# Nanobody edits against CutA

The target is CutA divalent cation tolerance homolog.

Target sequence: MVASPLLLLVRLSGRLSGGSASSRMAAEAPPAAAGLLSAAFVTCPNETVAKDIARALVERRLAACVNLLPRVTSIYRWQGAVEEDAEVLLMIKTRSSRVPALAEFVRSVHPYEVAEVISVPIQQGNPPYLRWVEEAVAPE

Starting nanobody, numbered sequentially along the chain: QLQLVESGGGLVQAGGSMRLSCAASGTLRILVMGWHRQAPGKQRELVAKIIADATRYDDSVKGRFTISRDNTKNTVYLQMNSLKVEDTAVYYCAALPLSDPTPKYWGQGTQVTVSS

Here is the predicted structure of the unmutated complex.
């Protein structure tokens, strides 16, 4: 179909048709794009540490919201044995662009020598919620 | 808005003990408190830190030093036992506030000298 005249030269072209090529204006703000937001995960030794880190992340606008998942069981190999620990997991909703700063902050305050911080992109969700997350997190 | 005042440093013989104190004053709620040290000609390095009820120590002081915190007084302590000459340094109290946009705050430092 026909694109706007300016983009036509970039797109090569399409073909001409009669009828309208009404240039749709993106008048409404689009929902947050895929990959703009991330869910980050941080493991804490107990609920008291987890709450303090979660509050700090929100207060510093490194995260919009942090959910605490209490009483997770962590199973892993350490020094030749399989270990099992009771821990607390933070699920952190934030901007993908802020994940590096979030990870550095967590590393600096976390009691573990090697703090667990990983993230996954949020592919899609409820658009008003995603917009709220974007607005709650400082862009830089 | 946050001031840290260290006390308790001084001269001690090797094998001795010493307790440092750091009182925090101001309106900011504190997330992490800790101690760093800087020996002559070296970079300032973490000694111990405490967040909530969790502690972490540099390997060189594990088993000899203990960090503790009195939240009612906003005070952190460093109990140093079995002191060695290599523990000689200026010890700095550090605090990281809970809320943004605060950088880490530092005390003025207290000299600890361990003589052989």
């Amino acid at each position: 179909m026909v694109a706007s005249p300016l983009l036509l030269l970039v797109r090569l072209s399409g073909r001409l048709s009669g009828g309208s090529a009404s240039s749709r204006m993106a008048a409404e703000a689009p929902p947050a794009a895929a990959g703009l937001l991330s869910a980050a995960f941080v493991t804490c030794p107990n609920e008291t540490v987890a709450k303090d880190i979660a509050r700090a992340l929100v207060e510093r606008r490194l995260a919009a919201c942090v959910n605490l998942l209490p009483r997770v069981t962590s199973i892993y190999r350490w020094q030749g044995a399989v270990e099992e620990d009771a821990e607390v997991l933070l699920m952190i909703k934030t901007r993908s662009s802020r994940v590096p700063a979030l990870a550095e902050f967590v590393r600096s305050v976390h009691p573990y020598e090697v703090a667990e911080v990983i993230s996954v992109p949020i592919q899609q969700g409820n658009p008003p919620y995603l917009r709220w997350v974007e607005e709650a997190v400082a862009p830089e | 808005q946050l001031q840290l005042v260290e006390s308790g440093g001084g001269l001690v013989q090797a094998g001795g003990s010493m307790r440092l104190s750091c009182a925090a004053s101001g309106t900011l709620r504190i997330l992490v408190m800790g101690w760093h040290r800087q020996a002559p000609g070296k970079q300032r390095e973490l000694v111990a830190k405490i967040i909530a009820d969790a502690t972490r120590y540099d390997d060189s002081v594990k088993g000899r030093f203990t960090i503790s915190r009195d939240n009612t007084k906003n005070t952190v302590y460093l109990q140093m036992n079995s002191l060695k000459v290599e523990d000689t340094a200026v010890y700095y109290c550090a605090a990281l506030p809970l809320s943004d946009p605060t950088p880490k705050y530092w005390g003025q430092g207290t000299q600890v000298t361990v003589s052989s």

Nothing here is measured in an assay; all structures and effects on binding are a model's predictions.

## 1. Ile51Trp and Asp100Tyr

The binder's Ile51, in CDR2, rests against target Ile53 and Pro111, while Asp100, in CDR3, grazes target Arg60. True or false: the candidate with Ile51Trp and Asp100Tyr binds about as well as the starting design?

Prediction: False; it binds far worse. The model cannot place it reliably on the target. Tryptophan may crowd a spot that fits isoleucine, but this pair alone cannot separate the two edits.

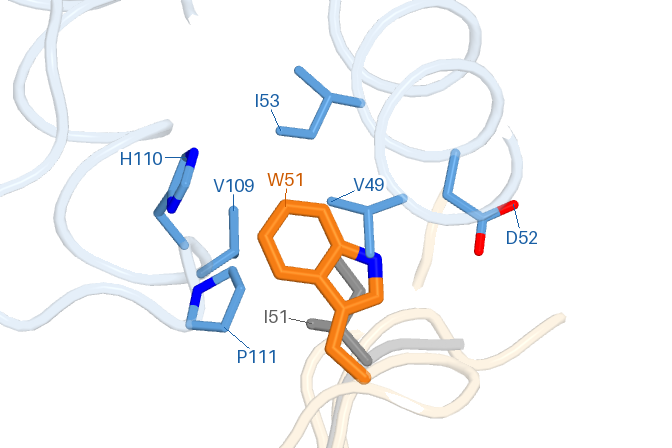
Ile51Trp near target Ile53, Val109 and Pro111, with the old side chain gray, the new one orange and target residues blue. Only one of the repeated predictions is pictured each time, with dashes for its possible hydrogen bonds; some don't hold up in repeat predictions, and the text doesn't count them.

## 2. Lys49Val

In CDR2, Lys49 hydrogen-bonds to the backbone of target Ser108 and His110. Is Lys49Val worth synthesizing for tighter binding?

Prediction: No, it probably binds far worse. No dependable binding geometry emerges. Lysine can donate hydrogen bonds to carbonyls exposed at the end of a helix, and short, nonpolar valine likely forfeits that anchor.

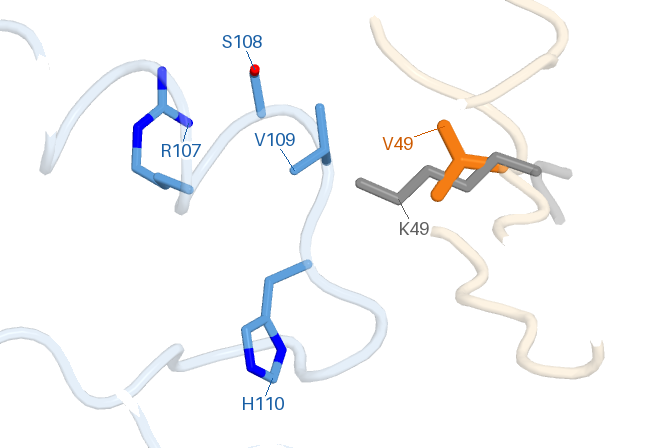
Lys49Val beside target Ser108, Val109 and His110.

## 3. Asp100Tyr

The binder's Asp100 has only glancing contact with target Arg60. Does binding get worse or better with Asp100Tyr alone?

Prediction: Worse, most likely. The new contacts are uncertain, though a bulky ring may fit poorly at this edge of the interface. The loss is smaller than in candidate 1, suggesting that Ile51Trp does additional harm there.

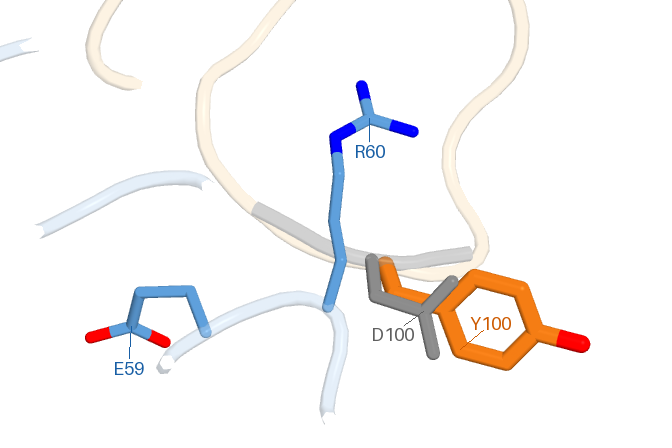
Asp100Tyr near target Glu59 and Arg60.

## 4. Arg56His

Arg56, in CDR2, lies against Pro111 and Glu113 in a target loop. Weaker or stronger: the binder with Arg56His?

Prediction: Weaker. Its position on the target is unresolved. Histidine is shorter and mostly neutral, so it may lose both arginine's reach and its attraction to the acidic glutamate.

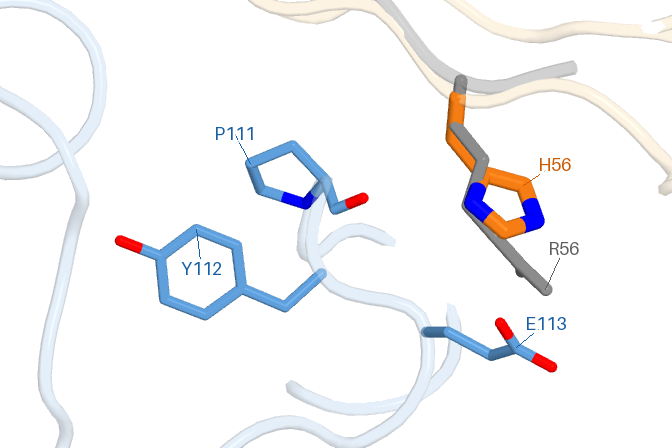
Arg56His alongside target Pro111, Tyr112 and Glu113.

## 5. Leu31Phe and Lys49Leu

Leu31, in CDR1, nestles among target Asp52, Ala56, Phe105 and Val109, while binder Lys49 bonds to the backbone of target Ser108 and His110. True or false: the candidate with Leu31Phe and Lys49Leu binds about as well as the running best?

Prediction: False; it binds far worse. The model finds no convincing complex. Leucine cannot supply lysine's side-chain hydrogen bonds, which could explain the loss as in candidate 2. The effect of phenylalanine itself remains unknown.

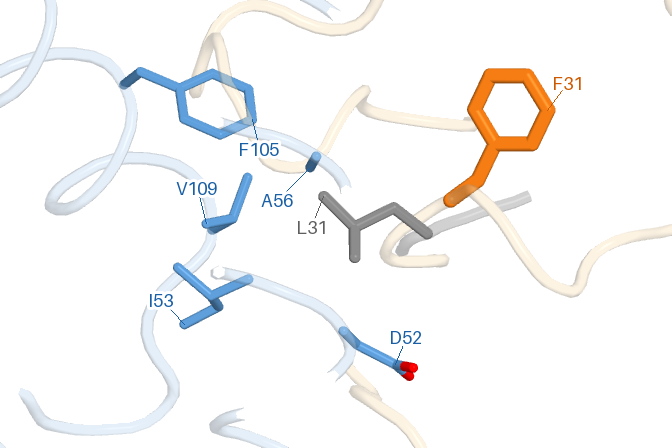
Leu31Phe, laid onto the earlier design's pose, among target Asp52, Ala56, Phe105 and Val109.

## 6. Asp53Lys

The binder's Asp53, in CDR2, forms a hydrogen bond with target Asn46. If the goal is tighter binding, is Asp53Lys worth making?

Prediction: No, it probably binds much more weakly. Its contacts cannot be assigned with confidence. Replacing a short, negative hydrogen-bond acceptor with a long, positive donor plausibly breaks the link to the asparagine. The starting design remains the running best.

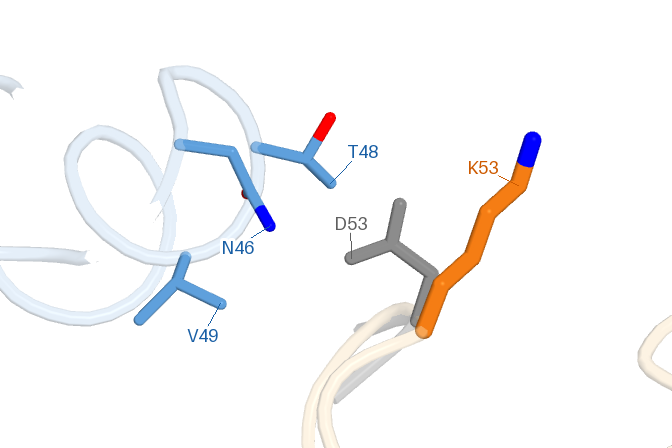
Asp53Lys near target Asn46, Thr48 and Val49.

## 7. Leu98Phe

Leu98, in CDR3, leans on Arg55 and Ala56 in a target helix. Can you tell me whether binding gets worse or better with Leu98Phe?

Prediction: Far better, most likely. Phe98 keeps both contacts, reaches target Asp52 and makes a backbone hydrogen bond to target Arg60. Binder Ile51 and Leu96 also gain contact with target Val109. The broad ring probably covers more of the helix and helps seat the neighboring binder residues. This candidate becomes the running best.

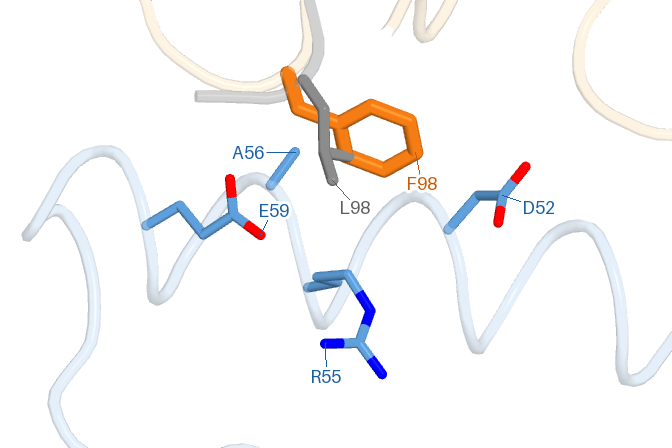
Leu98Phe against target Asp52, Arg55, Ala56 and Glu59.

## 8. Ile51Val

The binder's Ile51 now touches target Ile53, Val109 and Pro111. Is the binder weaker or stronger with Ile51Val?

Prediction: Weaker. Of those partners, Val51 retains only Pro111. Valine is just one carbon smaller, but that appears enough to leave this hydrophobic patch underfilled, so isoleucine stays.

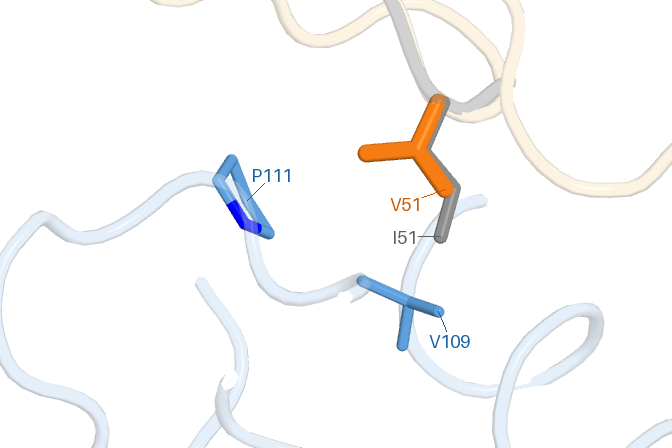
Ile51Val near target Val109 and Pro111, with the old binder laid onto the new pose.

## 9. Pro97Thr

Pro97, in CDR3, hydrogen-bonds through its backbone to target Arg60. True or false: the Pro97Thr candidate and the running best bind about equally?

Prediction: True, about equally. Thr97 keeps the bond, while binder Leu96 trades contact with target Val109 for Ser108. A bond made by the main chain probably depends little on the side chain. The edit is not carried forward.

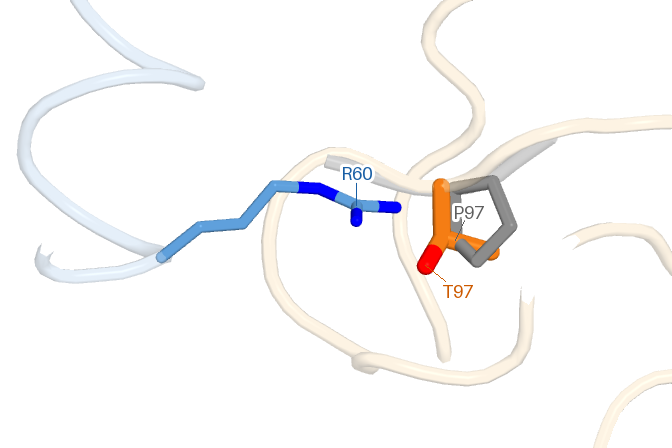
Pro97Thr beside target Arg60.

## 10. Leu31His

The binder's Leu31 spans two target helices, touching Asp52 and Ala56 on one and Phe105 and Val109 on the other. Is Leu31His worth synthesizing to improve binding?

Prediction: No, it probably binds far worse. The model settles on no reliable arrangement. This patch is mostly nonpolar, and burying histidine's polar ring without suitable hydrogen-bond partners is likely costly.

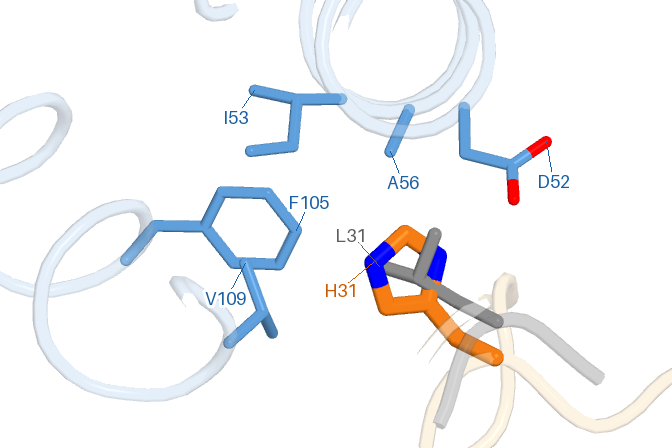
Leu31His among target Asp52, Ile53, Ala56, Phe105 and Val109.

## 11. Arg56Tyr and Phe98Trp

In the running best, Arg56 contacts target Glu113. Binder Phe98 covers target Asp52, Arg55 and Ala56, and its backbone bonds to Arg60. Does binding get worse or better with Arg56Tyr and Phe98Trp together?

Prediction: Much worse, most likely. The complex is too uncertain to read contacts from. Tyrosine removes a positive charge near the glutamate, and tryptophan may be too large for its site; either or both could be responsible.

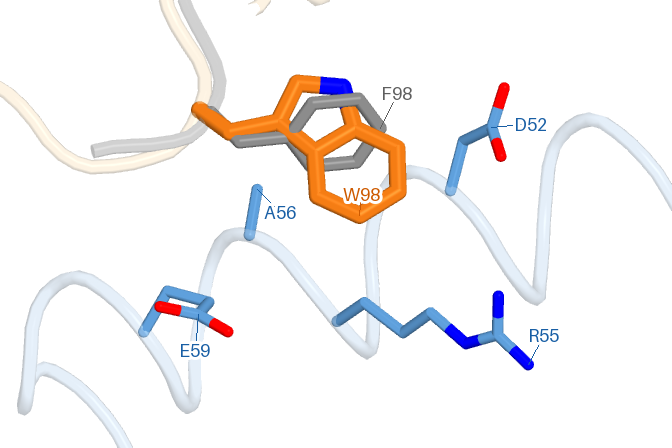
Phe98Trp near target Asp52, Arg55, Ala56 and Glu59.

## 12. Pro97Asp

The binder's Pro97 engages target Arg60 through a backbone hydrogen bond. Weaker or stronger: the binder with Pro97Asp?

Prediction: Neither. Asp97 preserves that bond but forms no salt bridge with the arginine, despite its negative charge. Again the backbone seems to be what matters, and the running best keeps proline.

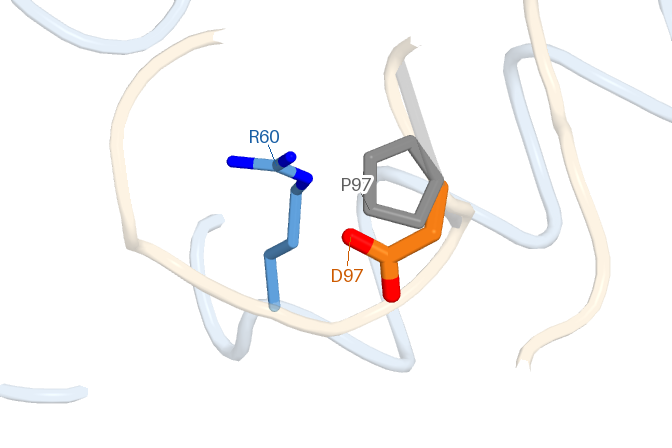
Pro97Asp next to target Arg60.

## 13. Leu96Ile

Leu96, in CDR3, sits against target Phe105 and Val109. True or false: the Leu96Ile candidate and the running best bind about equally?

Prediction: False; the candidate binds better. Ile96 touches target Ser108 and Val109, while binder Leu31 loses contact with target Ala56. Branching closer to the backbone may suit this helix surface, though the contacts do not clearly explain the gain. Leu96Ile joins Leu98Phe in the running best.

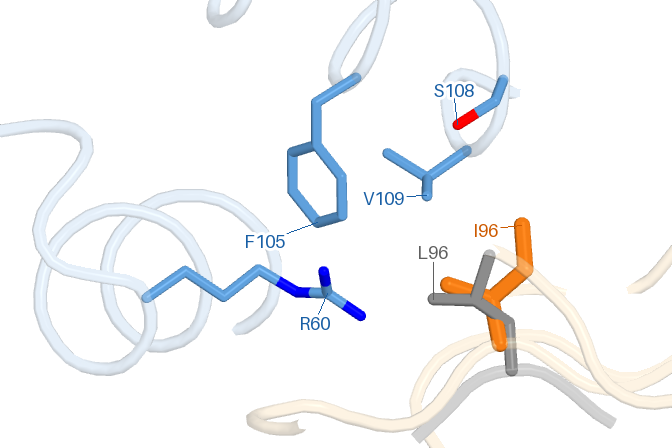
Leu96Ile with target Arg60, Phe105, Ser108 and Val109.

## 14. Val32Leu and Lys104Val

Val32, in CDR1, touches target Val109, whereas Lys104, in CDR3, has no lasting contact with the target. Is a candidate with Val32Leu and Lys104Val worth making for tighter binding?

Prediction: Yes, likely worth it. Leu32 still meets target Val109, Val104 finds no steady partner, and binder Asp100 loses a backbone hydrogen bond to target Arg60. These contacts leave the improvement unexplained. Leucine might fill space more snugly, or valine might influence the shape of CDR3, but neither edit is tested alone. Both are carried forward.

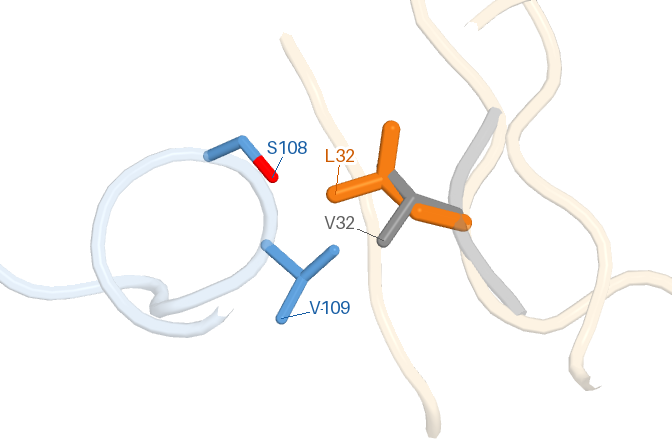
Val32Leu beside target Ser108 and Val109.

## 15. Ala52Val and Pro97Leu

Ala52, in CDR2, lies against target Thr48 and Val49, and the backbone of binder Pro97 bonds to target Arg60. Can you tell me whether Ala52Val with Pro97Leu makes binding worse or better?

Prediction: Worse, most likely. Val52 adds contact with target Asp52, and Leu97 keeps the backbone bond. Hydrogen bonds appear between binder Lys49 and the backbone of target Arg107, and between the backbone of binder Asp100 and target Arg60. However, binder Asp53 loses a hydrogen bond to target Thr48, and binder Ser99 parts from target Glu59.

Since position 97 tolerates other replacements, the larger residue at 52 may be nudging CDR2 out of place, although leucine could also contribute. Neither edit is kept.

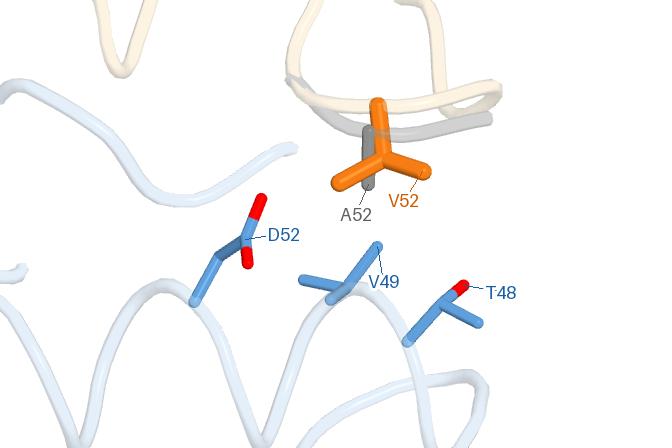
Ala52Val against target Thr48, Val49 and Asp52.

## 16. Asp100Gly and Val104Thr

In CDR3, Asp100 only brushes target Arg60, and Val104 has no consistent target partner. Is the binder weaker or stronger with Asp100Gly and Val104Thr?

Prediction: Neither. Gly100 remains at the fringe of that arginine, and Thr104 gains no steady contact. Neither original side chain appears essential, which suggests that the earlier trouble with Asp100Tyr comes from added bulk more than lost charge. The running best is unchanged.

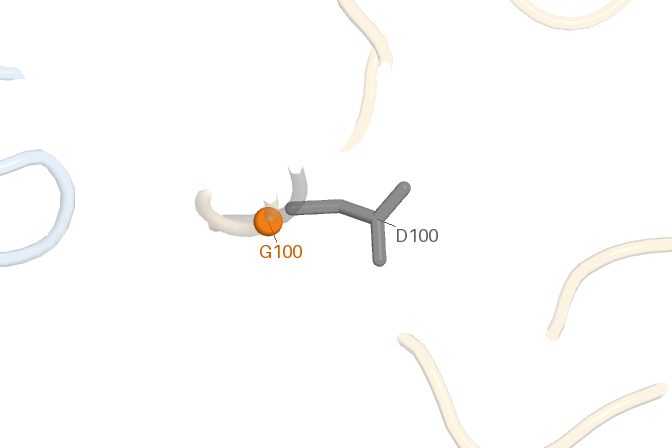
Asp100Gly, with no target residue close enough to be drawn.

## Which candidate ranks highest?

Candidate 14 is the overall best, carrying Val32Leu, Leu96Ile, Leu98Phe and Lys104Val. It is predicted to bind far better than the starting design, and its interface is modelled with confidence.

Final sequence: QLQLVESGGGLVQAGGSMRLSCAASGTLRILLMGWHRQAPGKQRELVAKIIADATRYDDSVKGRFTISRDNTKNTVYLQMNSLKVEDTAVYYCAAIPFSDPTPVYWGQGTQVTVSS

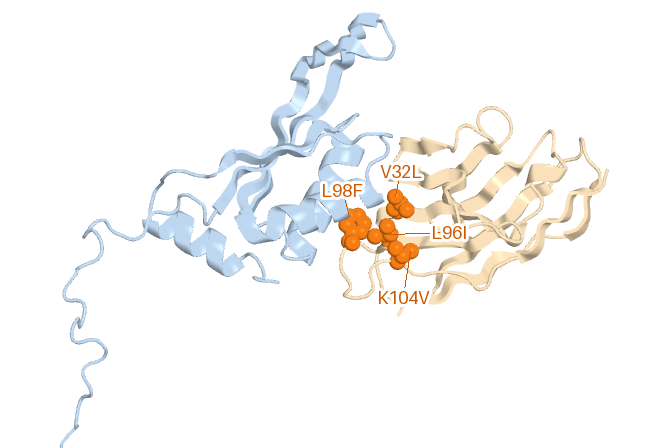
The whole final complex, with the target pale blue, the binder pale orange and side chains that differ from the start as orange spheres.

## What does this target want from a binder?

The predictions favor closely fitted hydrophobic side chains around target Val109: leucine at binder position 31 and isoleucine at 51 and 96. Binder Leu32 joins this cluster, though its support comes only from a paired edit. Phenylalanine at binder position 98, lying across target Asp52, Arg55 and Ala56, gives the largest predicted gain from a single edit.

Around that core, they favor keeping the polar residues of CDR2: Lys49 for the backbone of target Ser108 and His110, Asp53 for target Asn46 and Thr48, and Arg56 beside target Pro111 and Glu113. Binder position 97 works through its backbone and accepts threonine or aspartate, while 100 and 104 tolerate glycine and threonine together.

In the binder, the predictions argue against a polar ring at 31, a nonpolar residue at 49, a shorter side chain at 51, charge reversal at 53, histidine at 56 and tyrosine at 100. Tryptophan at 51 or 98 and valine at 52 also look unfavorable, though each appears only alongside another edit.